Tuning an antibody Fv against tyrosine phosphatase-like protein N2

The target was tyrosine phosphatase-like protein N2 from Microplitis demolitor bracovirus: MQGPMKNTVADFWKVVWQQHSHVIVMLTKIKEGGNEKCHQYWCPYEDNLLVTEEYTIKTLRVTVRPNYIRTFLEITDKTTQRSRKITHFQCLHWPEHSMPSDLAWFIDFIKMTNRVRKAVHEDILGRFQRVF

The starting Fv, with its heavy chain (HC) and light chain (LC) each numbered sequentially: VH: QITLKESGPTLVKPTQTLTLTCTFSGFSLDEFNVSISWIRQPPGKALEWLALIWAADAKANNPSLKSRLTVTKDTSKNQVVLTMTNMDPVDTATYYCARDRWLRGMDYWGQGTLVTVSS VL: DIQMTQSPSSLSTSVGDRVTITCRASQGIYYNLAWYQQKPGKAPKLLIYEASKLQSGVASRFSGSGSGTDFTFTISSLQPEDVATYFCQQGVRLPLTFGQGTKLEIK

A model of the two together, with the target as the first chain:
């Protein structure tokens, strides 16, 4: 999932909420001195918030690894006070050259993010027995 | 080219409110992974982080200073403003603003401004 | 708050010598450690970020290592211009915190 532009941060979180998203995977390009089009759409520091018109996004825990950062977020709908957990993965190393070790770790990273997405989905289904 | 510069009074009296402005150029707070931090250093002592502010009005203050600190921004002017209430002689320090890249550290600093708090 | 403790608080050594400064965090900070150089009357200058990555434009004699709670900063061959105070800083939890500094002098 690509990150939002400045004027779309609120819309990004609205889509995340409406789609019941549980995992965000952010691919980051290394860019020397250049401008990136993605705005900061979450607070990188634990126990701090980003506030949009409709939602608050709290950073619960940050785990830093050599090739990625995993952040546990909590999005809260301001009106209903309902909350959901979201796992955010920021890729720090993008394989720009086809070195076998770079590709292998990236494939393992994608597998890990998919396992987290599947586990969250199955847990939600196991807790909710409702008519859709 | 990236620059930051602190401006404001260099002498304040105890109990007064200090207002410092950081004017920066060569980057935008709208850029990913960019914030402005305020740091102070009493003469001969360690650096102390005070506050930061980044895109989407996200900000944080050092809790050891309780609610004395307010940080705001004016993106149209490339400025960040620090307000610190109830100044005391122990708050005498050089005050810096710096570009904070989170995990990549504070890579550009202003030259600093010495603020003396005395009667 | 995460306390950052540097050792030694000061040291004096000769040009060409290897210099080692340590920094210990009171809690695990992964690789989120930066090293700064500060000369008298000047703002700090970033040397090392993420424990071991050299900032652009910084001489290769500077290096860093470590993870978790124990970190090391090294100058492989001390130069006269390296006389300064050196600080570590953690960037994982607020408040951001600095070590008390290590003053480096030449004999």
């Amino acid at each position: 999932m690509q990150g939002p532009m400045k004027n779309t941060v609120a819309d990004f979180w609205k889509v995340v909420w409406q789609q019941h998203s549980h995992v965000i995977v952010m691919l980051t390009k290394i860019k020397e001195g250049g401008n990136e089009k993605c705005h900061q759409y979450w607070c990188p520091y634990e126990d701090n918030l980003l506030v949009t018109e409709e939602y608050t996004i709290k950073t619960l825990r940050v785990t830093v690894r050599p090739n990625y950062i995993r952040t546990f977020l909590e999005i809260t709908d301001k009106t209903t006070q309902r909350s959901r957990k979201i796992t955010h993965f920021q890729c720090l190393h993008w394989p720009e050259h086809s070195m076998p070790s770079d590709l292998a770790w990236f494939i393992d990273f994608i597998k890990m993010t998919n396992r987290v997405r599947k586990a969250v989905h199955e847990d939600i289904l196991g807790r909710f027995q409702r008519v859709f | 080219q990236i620059t930051l510069k602190e401006s404001g009074p260099t002498l304040v009296k105890p109990t007064q409110t200090l207002t410092l402005t950081c004017t920066f150029s060569g980057f935008s707070l709208d850029e990913f992974n960019v914030s402005i931090s305020w740091i102070r250093q009493p003469p001969g002592k360690a650096l102390e982080w005070l506050a930061l502010i980044w895109a989407a009005d996200a900000k944080a203050n050092n809790p050891s200073l309780k609610s004395r600190l307010t940080v705001t921004k004016d993106t149209s002017k490339n400025q960040v403003v620090l307000t610190m209430t109830n100044m005391d002689p122990v708050d005498t320090a050089t005050y810096y603003c710096a570009r904070d890249r989170w995990l990549r550290g504070m890579d550009y600093w202003g030259q600093g401004t010495l603020v003396t708090v005395s009667s | 708050d995460i306390q950052m403790t540097q050792s030694p608080s000061s040291l004096s050594t000769s040009v060409g010598d290897r210099v080692t400064i340590t920094c210990r965090a009171s809690q695990g900070i992964y690789y989120n450690l930066a090293w700064y150089q500060q000369k008298p009357g000047k703002a700090p200058k970033l040397l090392i970020y993420e424990a071991s990555k050299l900032q652009s434009g910084v001489a290769s004699r500077f290096s860093g290592s470590g993870s978790g709670t124990d970190f090391t900063f090294t100058i492989s061959s001390l130069q006269p211009e390296d006389v300064a105070t050196y600080f570590c800083q953690q960037g994982v939890r607020l408040p951001l915190t600095f070590g008390q500094g290590t003053k480096l002098e030449i004999k």

All structures, and every judgment of whether a change strengthened, weakened or preserved binding, were computed rather than measured.

The first mutant combined HC N33Q with LC L94W, and in simulations it bound less favorably than the starting design, which remained the incumbent. In CDR-H1, Q33 kept the backbone hydrogen bond to target Q40 and added a bond to target Q90. In CDR-L3, W94 lay against target Y45 as the leucine had, and also hydrogen bonded to target N48. Meanwhile, HC D30 let go of target H39 and HC W54 of target P44. Fitting the larger side chains may have disturbed existing contacts, but this pair alone could not show which change was responsible.

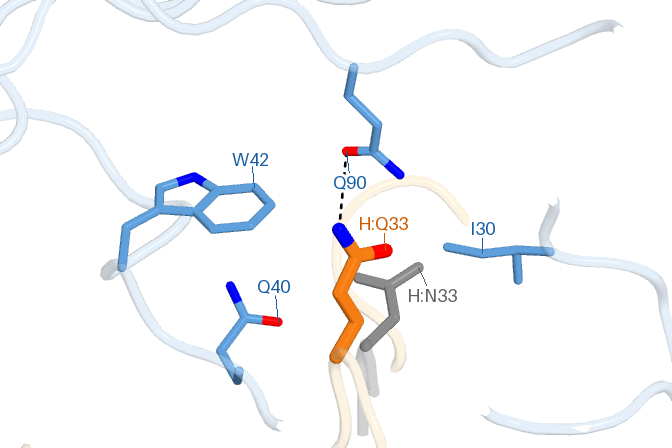
HC N33Q, with the old side chain in gray, the new one in orange, and target I30, Q40, W42 and Q90 in blue. Only one of the repeated predictions is pictured each time, with dashes for its possible hydrogen bonds; the text follows the consensus of the predictions, so the two can differ.

LC Y31L seemed not to matter for predicted binding and was not kept. This CDR-L1 tyrosine rested on P66 in a target loop, and leucine did the same. A proline offers a small nonpolar surface, so an aliphatic side chain could plausibly cover it as well as a ring.

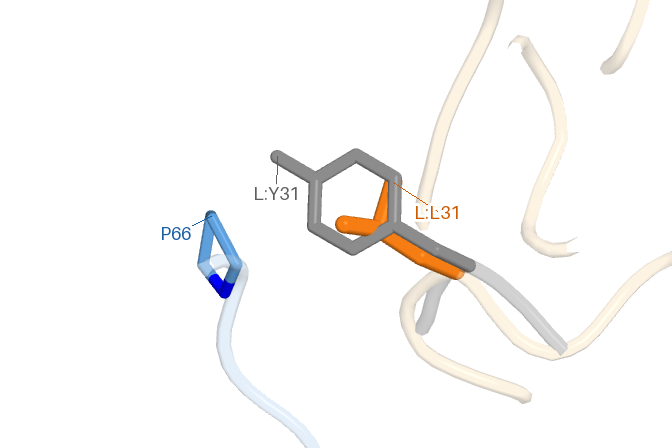
LC Y31L beside target P66.

No effect on affinity was expected from LC Y30T, so the incumbent stood. The CDR-L1 tyrosine had hydrogen bonded to the backbone of target V62 and lain along T63 and V64 of the same strand. The shorter threonine only grazed target V64 and R65. Either the lost contacts were worth little, or gains elsewhere, such as HC L103 meeting target L92, made up for them.

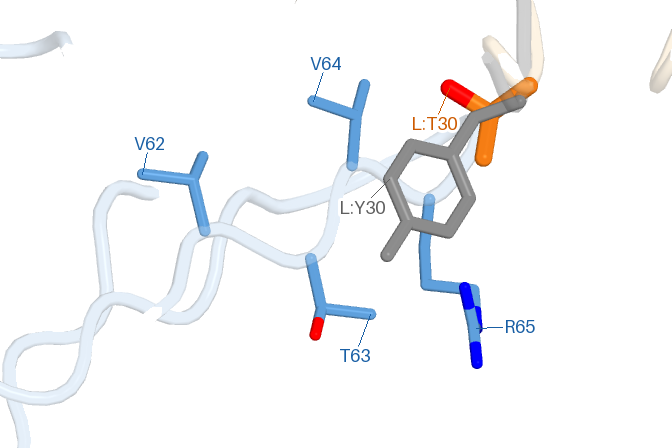
LC Y30T with target V62, T63, V64 and R65.

Simulated on its own, LC L94W bound far less favorably than the incumbent and was dropped. Leucine had sat against target Y45, but the mutant could not be placed reliably on the target, leaving no new contacts to interpret. Since both mutants carrying W94 lost ground, the indole was probably too bulky for this spot.

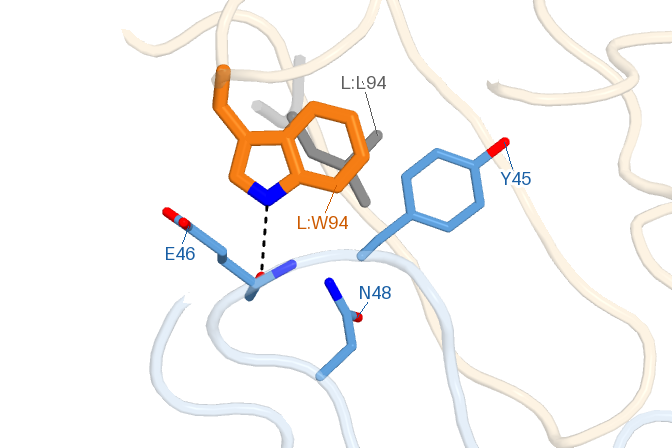
LC L94W with target Y45, E46 and N48.

HC N33R appeared to make no difference to modelled binding, and asparagine stayed. Arginine preserved the backbone hydrogen bond to target Q40, leaned on target W42 and hydrogen bonded to target Q90. Pinning down a long, flexible, charged side chain has a cost, which may have cancelled the value of the extra contacts.

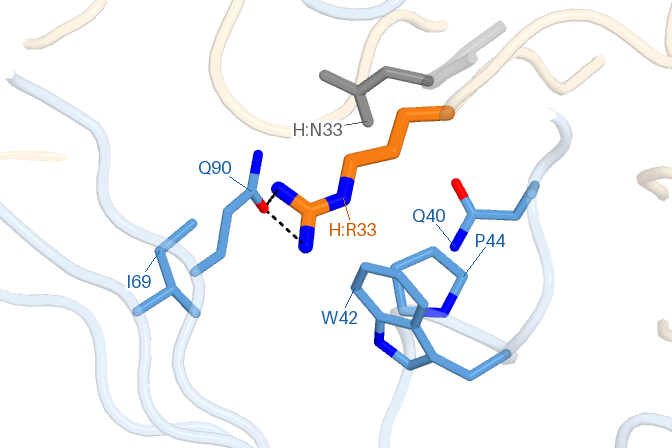
HC N33R with target Q40, W42, P44, I69 and Q90.

For HC A55H together with LC N32W, the expected effect on affinity was nil, and neither was carried forward. A55 in CDR-H2 had no consistent partner, whereas histidine touched target H39 and Q40, hydrogen bonding to the former and to the backbone of the latter. N32 in CDR-L1 had only brushed target V64, whereas tryptophan covered target V64, P66 and L92. HC R104 also came close to target K31, and repulsion between those positive charges may have offset the added surface.

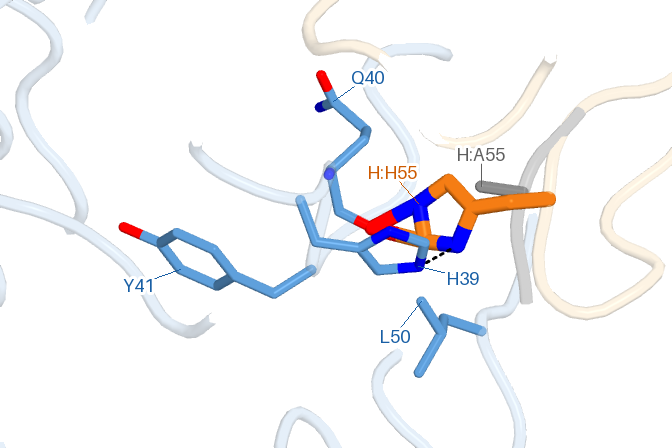
HC A55H with target H39, Q40, Y41 and L50.

In the simulated complex, LC G91H bound as favorably as the incumbent, which stayed in place. Glycine at this CDR-L3 position hardly reached target Y45, and histidine did no more. A salt bridge appeared elsewhere, between HC R101 and target E36, without any net benefit.

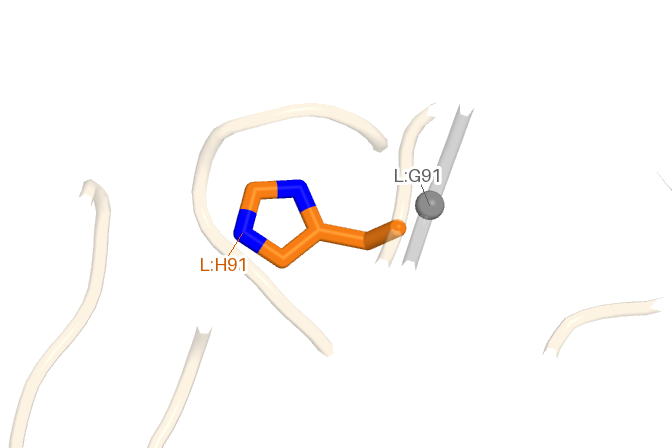
LC G91H, with no target residue near enough to be drawn.

HC D30E looked neutral for predicted binding and was set aside. The CDR-H1 aspartate had touched target K6 and H39, with a salt bridge to the lysine and a backbone hydrogen bond to the histidine. Glutamate engaged only H39, through packing and a hydrogen bond. That the salt bridge could go without penalty suggested it contributed little, as is common when water competes for the charges.

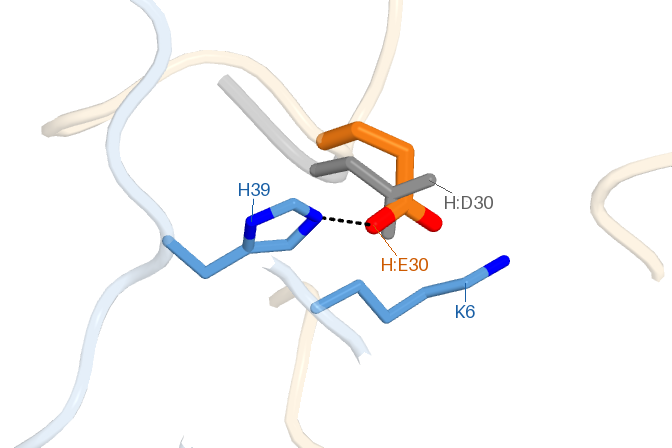
HC D30E with target K6 and H39.

The predicted effect of HC W54Y on affinity was beneficial, and this mutant became the incumbent. The CDR-H2 tryptophan had spread across target Q40, C43, P44 and Y45, while tyrosine touched just Q40 and P44. The gains came around it. HC F32 paired backbone to backbone with target C38, HC D57 did likewise with target V51, and HC A58 settled on target L50. The smaller ring probably let the HC loops seat well enough to form those main-chain hydrogen bonds, which demand close approach and good geometry.

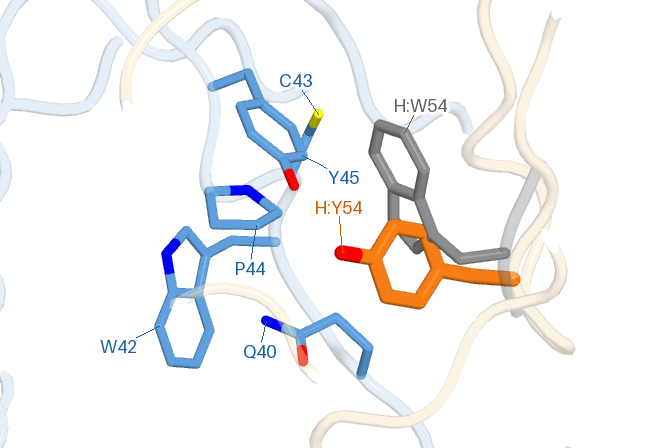
HC W54Y with target Q40, W42, C43, P44 and Y45.

With HC N33G and HC W102F added to that design, simulated binding was less favorable, and the pair was rejected. G33 still made the backbone hydrogen bond to target Q40. In CDR-H3, F102 kept tryptophan's contacts with target P44 and Y45 but fell short of target I69. The newly acquired main-chain bonds to target C38 and V51 both vanished, a plausible cause of the decline that could not be pinned on either change.

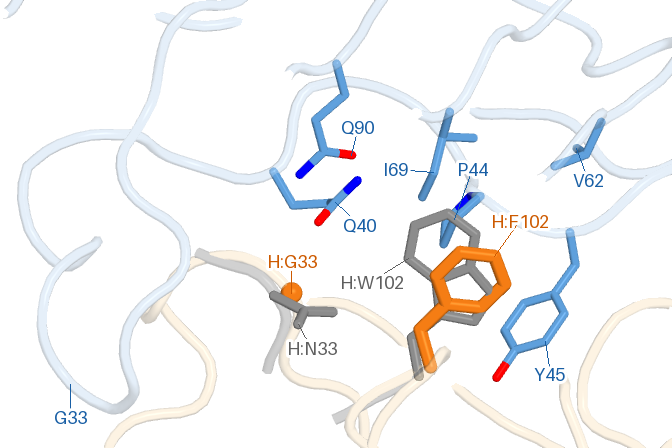
HC W102F and HC N33G with target Q40, P44, Y45, V62 and I69.

HC A58S with LC N32V seemed to help predicted binding, and both joined Y54 in the new incumbent. In CDR-H2, serine retained alanine's contact with target L50 and added a hydrogen bond to the backbone of target L49. In CDR-L1, valine turned a glancing contact with target V64 into proper packing. A small hydroxyl suits an accessible strand backbone, and a nonpolar side chain suits a valine, but neither change was tested alone, so the credit went to the pair.

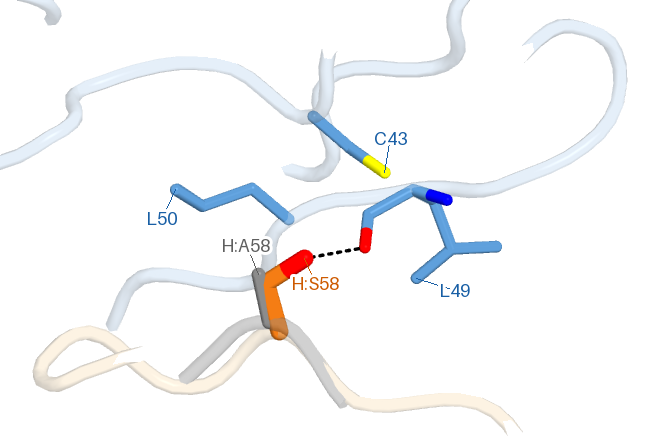
HC A58S with target C43, L49 and L50.

HC N33G alone had no expected effect on affinity and was not adopted. The hydrogen bond to target Q40 survived, as it had with glutamine and arginine, because it came from the binder's main chain. Next door, HC F32 lost its backbone bond to target C38 but picked up target K31, E36 and Y41, perhaps an even trade.

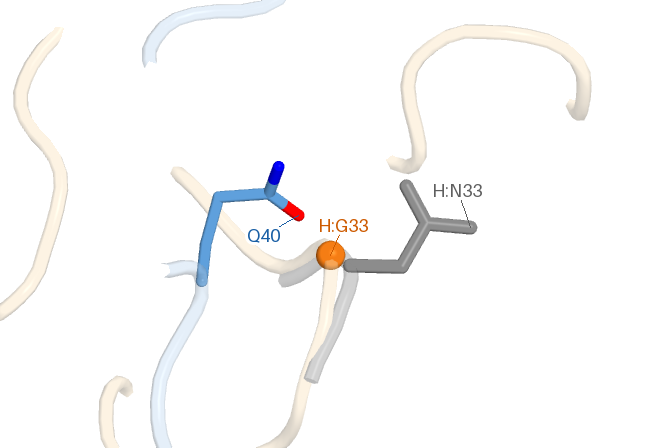
HC N33G beside target Q40.

HC W102F alone bound as favorably as the incumbent in simulations, and tryptophan was retained. Phenylalanine again held target P44 and Y45 and lost I69. The Fv shifted on the target, with HC Y54 leaving target P44 for C43 and the backbone of L49. Each half of the earlier N33G and W102F pair was thus tolerated singly. Their joint penalty may have required both, or HC S58 and LC V32 may have made the design more forgiving.

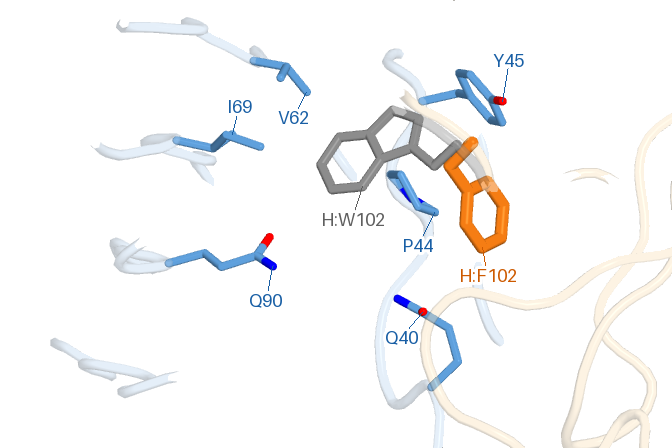
HC W102F with target P44, Y45, V62 and I69.

HC E31F plus HC Y54F did not seem to move computed binding, so the incumbent held. In CDR-H1, E31 had skimmed target N35, E36 and C38, while phenylalanine lay on target G34 and N35. F54 reproduced tyrosine's contacts with target Q40 and P44. Unless the changes offset each other, this suggested that ring size mattered more than the hydroxyl at HC position 54.

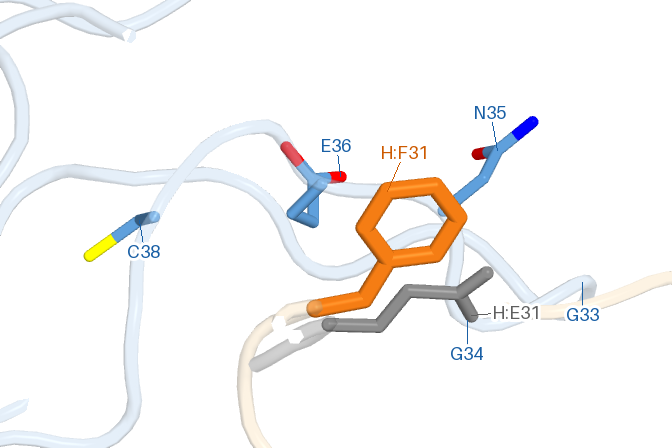
HC E31F with target G33, G34, N35, E36 and C38.

The computed effect of HC R101Q with LC L96F on affinity was detrimental, and neither was kept. R101 in CDR-H3 had been at the fringe of target G33 and G34, and glutamine found no lasting partner. In CDR-L3, F96 met target Y45 just as leucine had. The Fv moved, however, and although HC D30 regained its salt bridge to target K6, HC F32 lost its backbone bond to target C38 and HC A56 came off target L50.

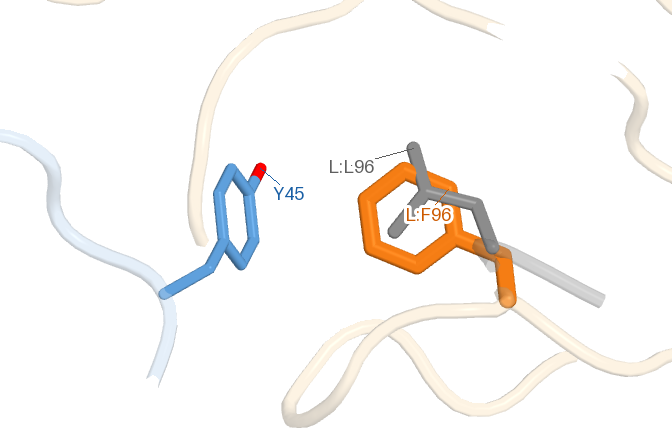
LC L96F beside target Y45.

LC L96F by itself also seemed to hurt predicted binding and was discarded, showing that a loss did not require HC R101Q. Contact with target Y45 persisted, but HC A56 again left target L50, and HC D57 lost its main-chain bond to target V51. The larger, stiffer ring may have acted as a wedge, holding CDR-H2 away from that strand.

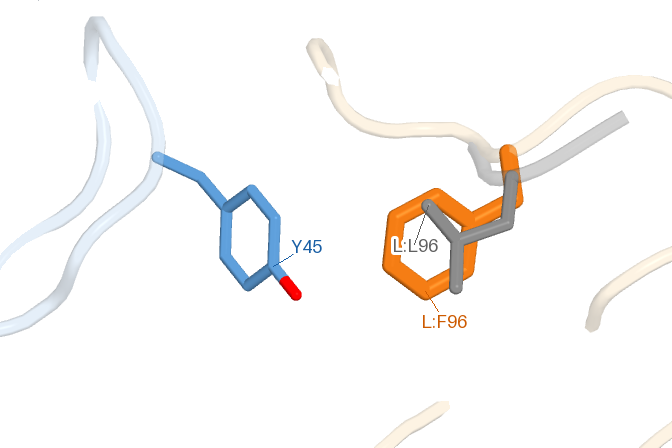
LC L96F and target Y45 in close-up.

HC D30L bound slightly more favorably in simulations and became the incumbent. By this stage the aspartate only touched and hydrogen bonded to target H39, with no salt bridge to K6. Leucine gave up the hydrogen bond, stayed against H39 and reached target M1. Given that glutamate had been neutral here, the small gain plausibly came from nonpolar contact with the methionine, or from no longer partly burying a charge.

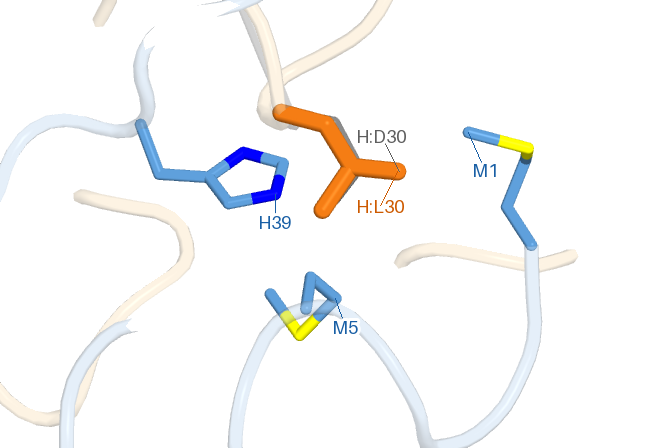
HC D30L with target M1, M5 and H39.

HC N33G combined with HC Y54W appeared to weaken modelled binding, and the incumbent stayed. Glycine kept the backbone bond to target Q40 as before. Where tyrosine had touched target Q40 and P44, tryptophan lay on C43, P44 and Y45, while HC D57 lost its hold on target V51 and HC S58 slipped off target L50. Tryptophan was the likelier cause, since N33G alone had been neutral in an earlier incumbent and replacing W54 had helped.

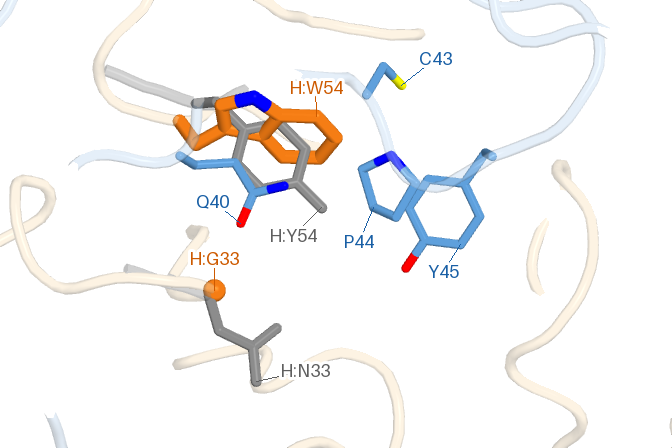
HC Y54W and HC N33G with target Q40, C43, P44 and Y45.

LC V92F was expected to leave affinity unchanged and was not taken up. The CDR-L3 valine had made only faint contact with target Y45, whereas phenylalanine reached the nonpolar pair of target V62 and V64. LC Y30 lost its hydrogen bond to the V62 backbone at the same time, so one contact with this strand may simply have replaced another.

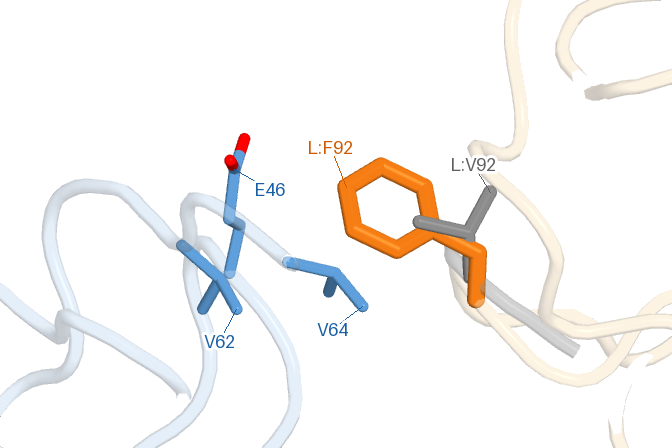
LC V92F with target E46, V62 and V64.

The best design overall carried HC D30L, HC W54Y, HC A58S and LC N32V. It was predicted to bind far better than the starting Fv, with moderate confidence in the modelled interface.

Its sequence: VH: QITLKESGPTLVKPTQTLTLTCTFSGFSLLEFNVSISWIRQPPGKALEWLALIYAADSKANNPSLKSRLTVTKDTSKNQVVLTMTNMDPVDTATYYCARDRWLRGMDYWGQGTLVTVSS VL: DIQMTQSPSSLSTSVGDRVTITCRASQGIYYVLAWYQQKPGKAPKLLIYEASKLQSGVASRFSGSGSGTDFTFTISSLQPEDVATYFCQQGVRLPLTFGQGTKLEIK

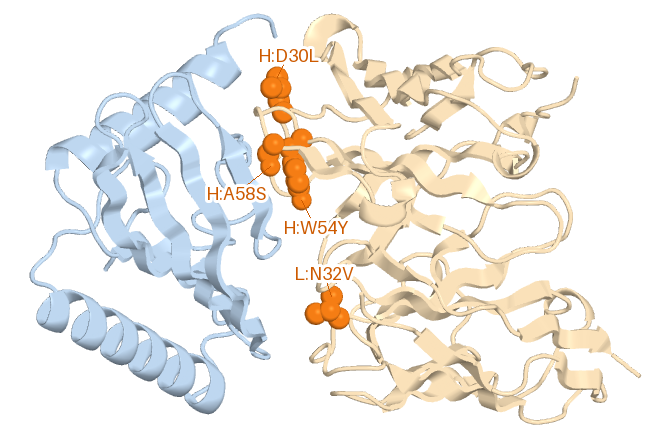
The whole final complex, with the target in pale blue, the binder in pale orange, and side chains that differ from the start as orange spheres.

The predictions favored a binder that hydrogen bonded to the target's backbone, with HC F32 bonded to target C38, HC D57 to V51 and HC S58 to L49. That arrangement went with a single aromatic ring at HC 54, against target Q40 and P44. They also favored a small hydroxyl at HC 58 together with a compact nonpolar residue at LC 32, facing target V64, and slightly preferred leucine to aspartate at HC 30. Around target Y45, the favored design had leucines at HC 52, LC 94 and LC 96 and an aromatic residue at HC 102. HC F32 also packed into target M26, Q40 and W42, and LC R93 formed salt bridges with target E46 and D47, though these two, like HC L52 and D57, were never varied.

The predictions argued against extra bulk near target Y45, namely tryptophan at HC 54 or LC 94 and phenylalanine at LC 96. HC 33, LC 30 and LC 31 tolerated the single changes tried, and larger side chains that merely added contacts, as at HC 33 or LC 92, earned nothing. The better bet was a side chain just large enough to fill its place while leaving the HC loops seated on the target's backbone.